The target is a bacterial RNA pyrophosphohydrolase: MSIDLKEKKYRKCVGIMILNQEKKILVGKRIDHPSGFWQMPQGGIDNNEEPEEAVWREMKEEIGTNKAKLIKVSEQWISYDIPQKTLNTLPWGKKYIGQTQKWFAFKFTGDNKDIDVGTKNPEFSEWKWAEMSTMVDNIVPFKRDVYSKILKEFKDIF

The starting binder is a nanobody, numbered sequentially along its chain: QVQLVESGGGLVQPGGSLRLSCAASGFSFIKATMNWYRQVPGQGLEWVTSIESDGDTYYADSVKGRFTVSRDNPKSTVSLQMNSLKPEDTGVYYCMAIPDIFDGFFHWGQGTQVTVSS

Predicted starting complex, target first:
């Protein structure tokens, strides 16, 4: 049974940029990455869920706290494709060809002790406050263009 | 640390059955795409079957109707029921996990030998 190749779909997701008082960005180290890249929290939007609902749920799920104040929401959805290497190893038709993400920037209003990446289904082994200048270099290479777009979109809050 | 441990391989006569199992740890199993591959003697690595996080399944033409993949999310286990086995099914079967297909990282198990022979 073949999948209709004209039906291409991007999974809808939210991205979370959290800034501390020093304008450093919260990043986590993916537990499933062999090279130890550092990533801002992100996650899928559930069926019948608005991006604004999803972002608070994902924040709690990934870093264990929602003590944050919204500063800015990206004007556009920022998209990227599944890496070609992944597509080549999955020879059936794909339900999704990539992700499309609405990004939300927050000011952190908690204490560092409120951040807990050891959640029920953890995605990060560690977390830190990262300098904006290191973000593109420290993300997995295929996401560097997306991270550049995110940082450009939120340039005015720095 | 990501771990995938296959079991259930062995020697079986043509027409017989085996059930392979793969126990997974070190990642969010419920979000992962789980896969079976095999290394057949004299051939390259061959995709056999996949099961997505939502339970959708896909099969190589050579195994459709004979093999059934399933997952048990509470136990973080993927299984492969292999029926009507043929000598050409002989090979090392590998469990492969893609914890998040949007990030392109793959993890492989050590493999389990399946031998179909008179």

All structures here are computed, so read every effect on binding as a prediction, not a measurement.

Would the binder bind better or worse after four CDR3 swaps: I to V at position 98, P to D at 99, F to Y at 105 and F to L at 106? The original residues touch, respectively, target L90; D32; H33, P34, F37 and V140; and K85, T86 and T89.

Result: Worse, apparently, and the model cannot place the mutant reliably. An aspartate beside target D32 may be repelled, but no swap is isolated. The starting design remains the reference.

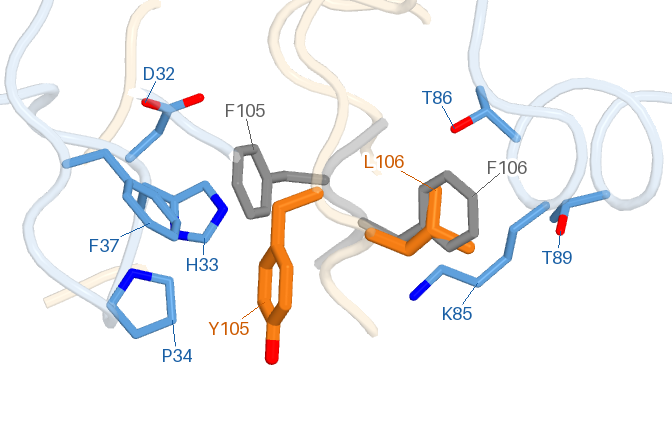
F to Y at 105 and F to L at 106 near target H33, P34 and T89, with old side chains gray, new ones orange and target residues blue. Only one of the repeated predictions is pictured each time, with dashes for its possible hydrogen bonds; the description keeps to bonds found in a majority of the models.

Does D to M at position 103 compromise binding? Binder D103 forms salt bridges with target R30 and K143.

Result: No, it is predicted to match the reference, which stays. Methionine packs against target R30 and V140, while binder D100 takes up a bridge to R30, perhaps offsetting the lost charge.

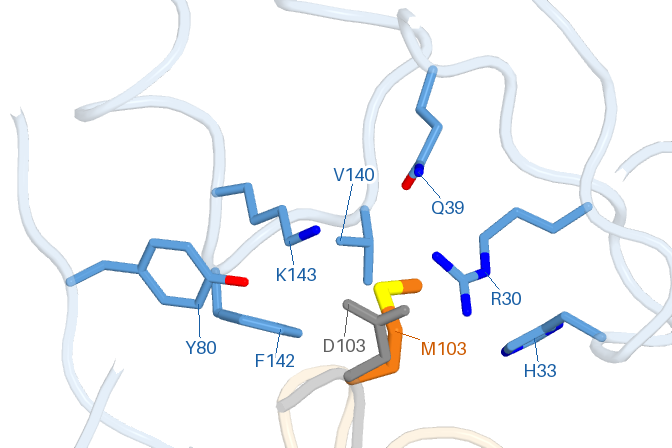
D to M at 103, with target R30, V140 and K143.

Do S to G at position 50 and F to N at 102 damage binding? Binder S50, in CDR2, rests on target W92, while F102 nestles among target R11, Y80, I82, Y96, G98 and Q99.

Result: They do; predicted binding suffers greatly, and no dependable pose emerges. Small, polar asparagine probably cannot fill the ring's pocket, though the glycine may contribute.

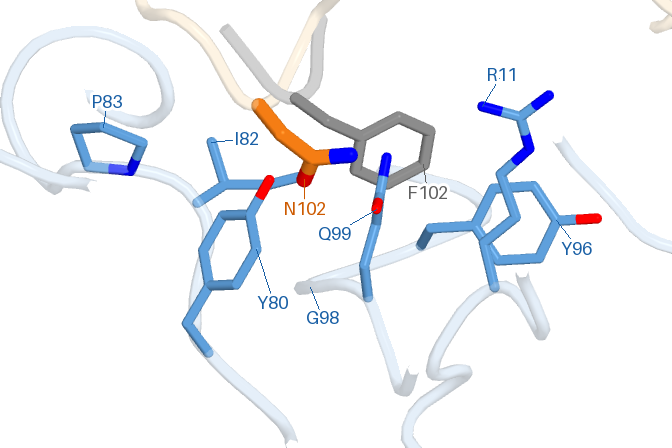
F to N at 102, with target R11, Y80, I82 and Y96.

Is the binder tighter or looser with N to L at position 35, Y to D at 58, D to K at 103 and F to L at 105? Binder N35 grazes target L90 and W92, Y58 leans on W92, D103 pairs with R30 and K143, and F105 covers the P34 patch.

Result: Much looser in the prediction, with its placement uncertain. Lysine facing two positive residues is one suspect, and losing two aromatic rings is another.

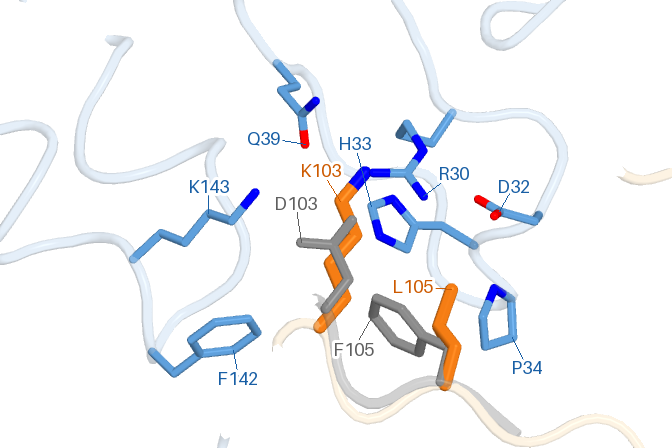
D to K at 103 and F to L at 105, overlaid on the earlier pose near target R30, P34 and K143.

Does binding survive S to T at position 28 intact? This CDR1 serine only brushes target N121.

Result: Yes, intact, according to the model. Threonine packs against target N121 and hydrogen-bonds to the P122 backbone, but without a clear benefit, so the reference stands.

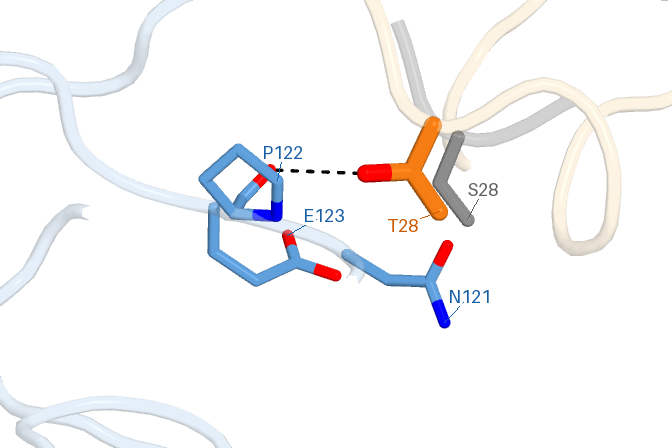
S to T at 28, with target N121 and P122.

Would binding be better or worse after P to L at position 99 and G to L at 104? Binder P99 contacts target D32, and G104 skims target P83 and T86.

Result: Worse, by prediction. Binder L99 still meets target D32, and L104 packs against target P83, T86 and F142. However, binder F105 loses target F37 and V140, and F106 loses K85. Replacing proline and glycine may reshape the loop.

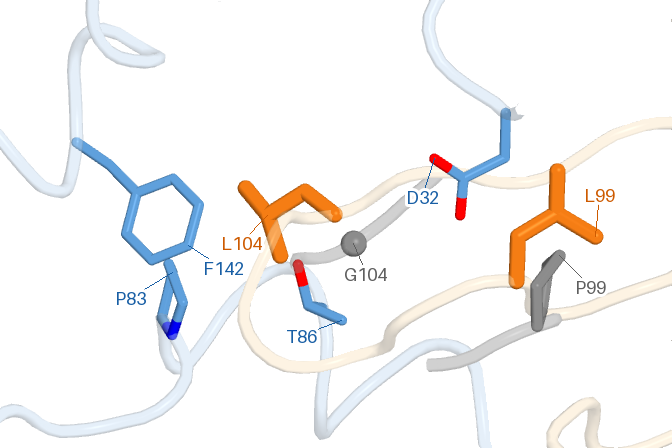
G to L at 104 and P to L at 99, with target D32, P83, T86 and F142.

Do E to T at position 52 and D to E at 54 compromise binding? Binder E52 lightly touches target W92, and D54 pairs with target K95.

Result: No, computed binding matches the reference, which is kept. Threonine finds no lasting partner, the bridge fades, and binder I98 loses target L90. The bridge seems dispensable, as exposed ones often are.

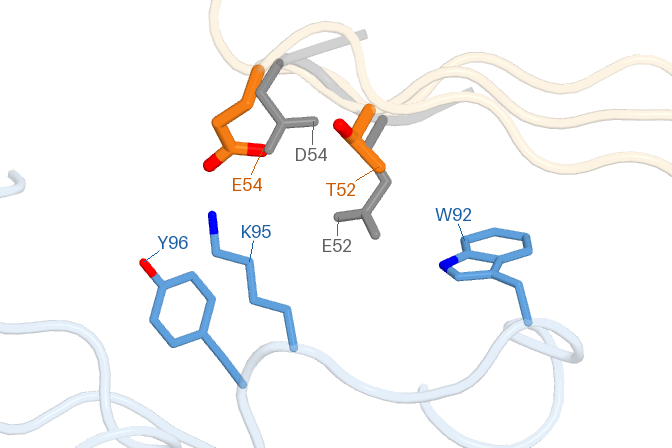
D to E at 54 and E to T at 52, with target W92 and K95.

Does N to R at position 35 damage binding? Binder N35 sits just within reach of target L90 and W92.

Result: It does; predicted binding suffers badly, and the model settles on no pose. A long, charged side chain probably fits poorly beside these nonpolar residues.

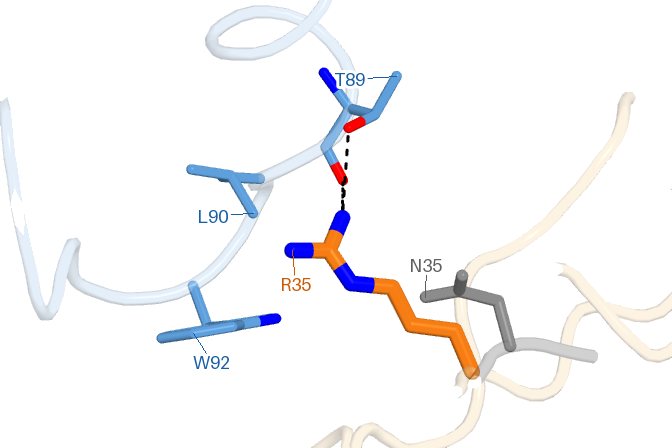
N to R at 35, with target L90 and W92.

Is the mutant with Y to F at position 58 tighter or looser? The tyrosine lies against target W92.

Result: Neither; predicted affinity matches the reference, which stays. Phenylalanine only grazes target W92 and G93, suggesting that the hydroxyl and closer contact add little.

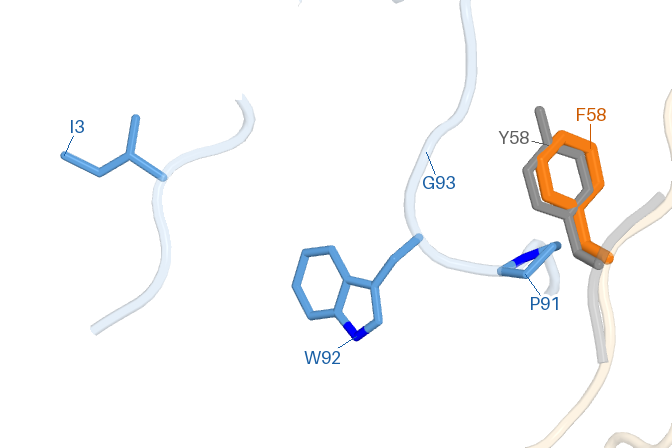
Y to F at 58, with target W92 and G93.

Does binding survive S to N at position 28? Binder S28 has just its faint contact with target N121.

Result: Yes, it is modelled as intact, and the reference is unchanged. Asparagine hydrogen-bonds to target E123 and the N121 backbone, and salt bridges appear elsewhere. These polar contacts may simply replace bonds to water.

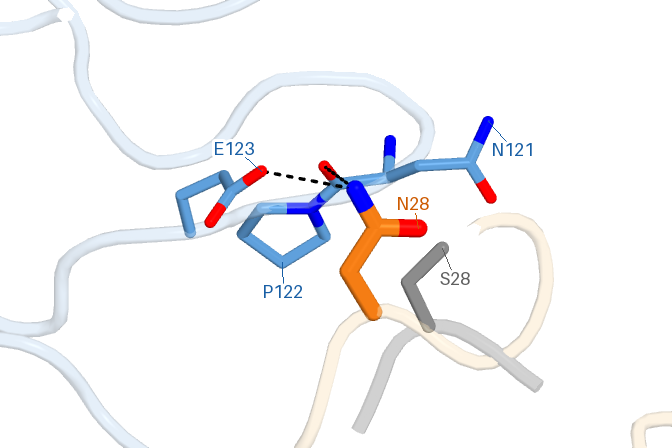
S to N at 28, with target N121 and E123.

Would the binder do better or worse with N to K at position 35 and F to Y at 106? Binder N35 borders target L90 and W92, and F106 lies along target K85, T86 and T89.

Result: Far worse, apparently, with no trustworthy pose predicted. Lysine may share arginine's difficulty at 35, although the tyrosine cannot be cleared.

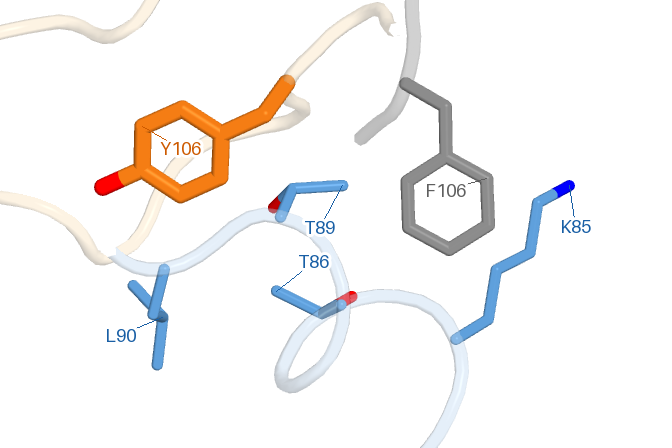
F to Y at 106, with target K85, T86 and T89.

Is binding compromised by K to R at position 31, S to Y at 50, P to I at 99 and F to S at 106? The originals respectively pair with target E123 and touch target W92, D32 and the helix around T86.

Result: Yes, the prediction is weaker. Binder Y50 packs against target P91 and W92, and I99 keeps D32, but R31 loses the salt bridge and S106 has no stable partner. Those losses may outweigh the added packing.

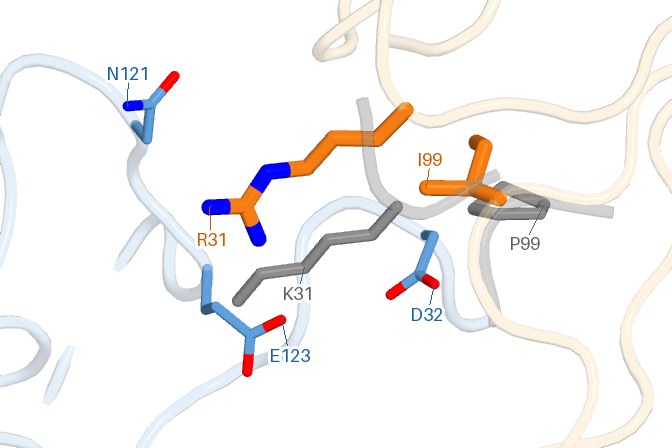
K to R at 31 and P to I at 99, with target D32, N121 and E123.

Does F to L at position 106, on its own, damage binding? The ring spans target K85, T86 and T89.

Result: It doesn't; predicted binding improves, and this mutant becomes the reference. Leucine touches only target T89, while binder D100 gains a bridge to target R30, D103 reaches H33 and F105 loses F37. The same shifts occur in the preceding, weaker mutant, so they cannot explain the gain alone. A smaller nonpolar side chain may suit this helix.

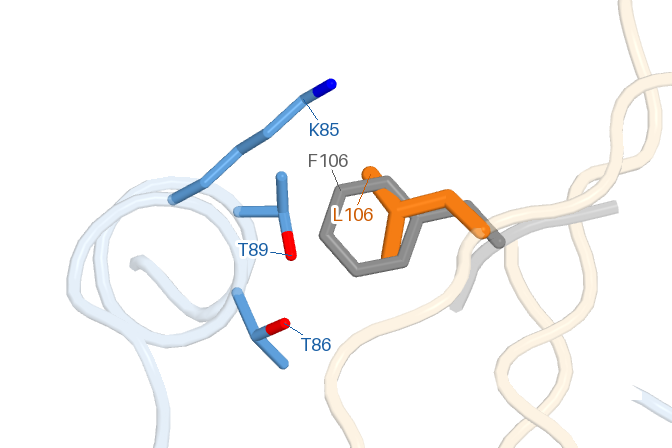
F to L at 106, with target K85, T86 and T89.

Is binding tighter or looser with S to T at position 28, T to I at 33, I to L at 101 and L to I at 106? Binder S28 and T33 graze target N121 and W92 respectively, while I101 packs against target I82 and L106 against T89.

Result: Tighter, as computed, and all four carry forward into the new reference. Binder T28 engages target N121 and P122, I33 meets L90, L101 adds K94, and I106 adds T86. Closer nonpolar packing is a plausible cause, since T28 alone changed little, but no single swap can claim the credit.

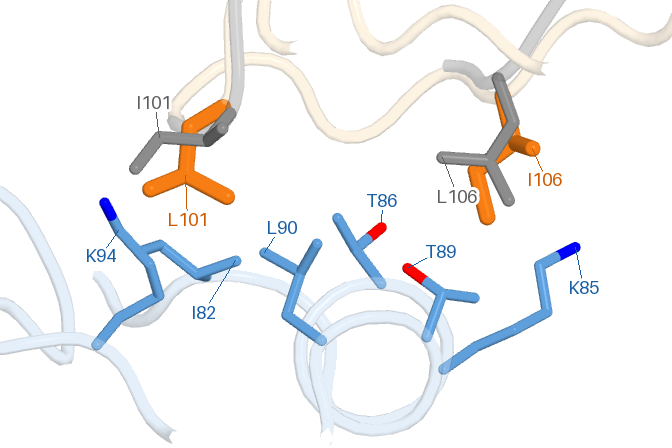
I to L at 101 and L to I at 106, with target I82, T86, T89 and K94.

Does binding survive E to V at position 52 and D to E at 103? In the current reference, binder E52 pairs with target K94, while D103 bridges to target R30 and K143 and touches H33.

Result: Yes, and it is predicted to improve, so both swaps join the reference. Valine trades the bridge for packing on target W92. Glutamate keeps both its bridges and adds hydrogen bonds to target H33 and Q42, probably through its longer reach. Either swap could be responsible.

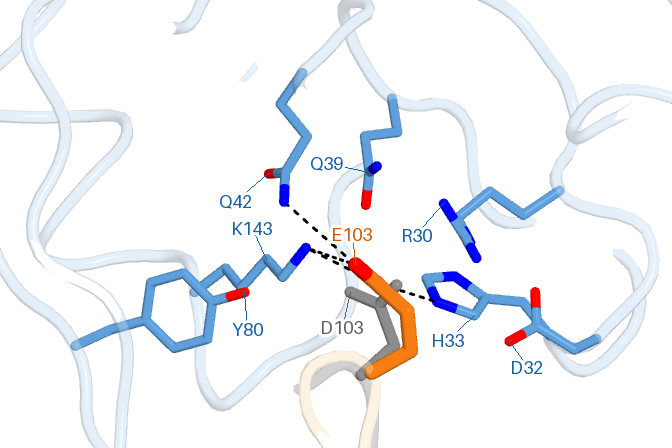
D to E at 103, with target R30, H33, Q42 and K143.

Would binding be better or worse after T to S at position 28, S to M at 50, V to I at 52 and Y to F at 58? Binder T28 contacts target N121 and P122. The other three surround target W92, with S50 hydrogen-bonding to it.

Result: Much worse, the model suggests. Binder M50 packs against target L90 and P91, and F58 keeps W92, but I52 and W47 lose W92, I33 and I98 lose L90, and S28 loosens. Because the swaps at 28 and 58 mattered little alone earlier, crowding at 50 or 52 seems likelier.

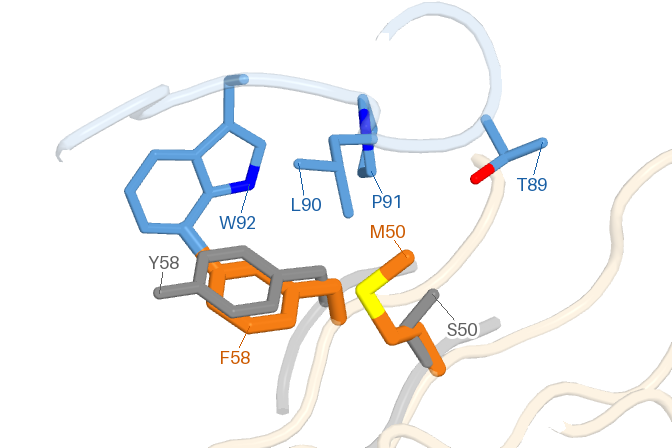
S to M at 50 and Y to F at 58, with target L90, P91 and W92.

The best design is the last reference, predicted to bind far better than the start. It carries T28, I33, V52, L101, E103 and I106: QVQLVESGGGLVQPGGSLRLSCAASGFTFIKAIMNWYRQVPGQGLEWVTSIVSDGDTYYADSVKGRFTVSRDNPKSTVSLQMNSLKPEDTGVYYCMAIPDLFEGFIHWGQGTQVTVSS

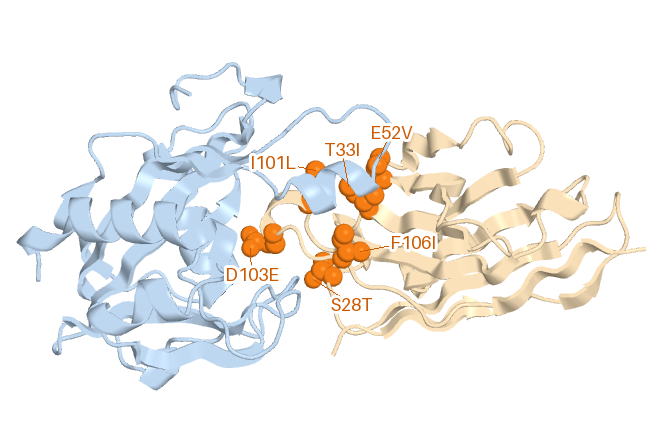
The whole final complex, with the target pale blue, the binder pale orange and side chains changed from the start as orange spheres.

For this target, the predictions favor a CDR3 that keeps F102 in the pocket by target Y80 and I82, and F105 against target H33 and P34. They favor medium-sized aliphatic side chains at binder 101 and 106. At 103, glutamate reaches target R30, K143, H33 and Q42, though methionine did as well as aspartate.

Around target L90, P91 and W92, they favor snug nonpolar packing from binder I33, W47, V52, I98 and a ring at 58, with a small serine at 50. Extra polar contacts at binder 28 bring little by themselves.

The clearest thing to avoid is arginine at binder 35. Lysine at 35 or 103, bulk at 50, and replacements for P99 or G104 also accompany weaker predicted binding, though only in combination with other swaps.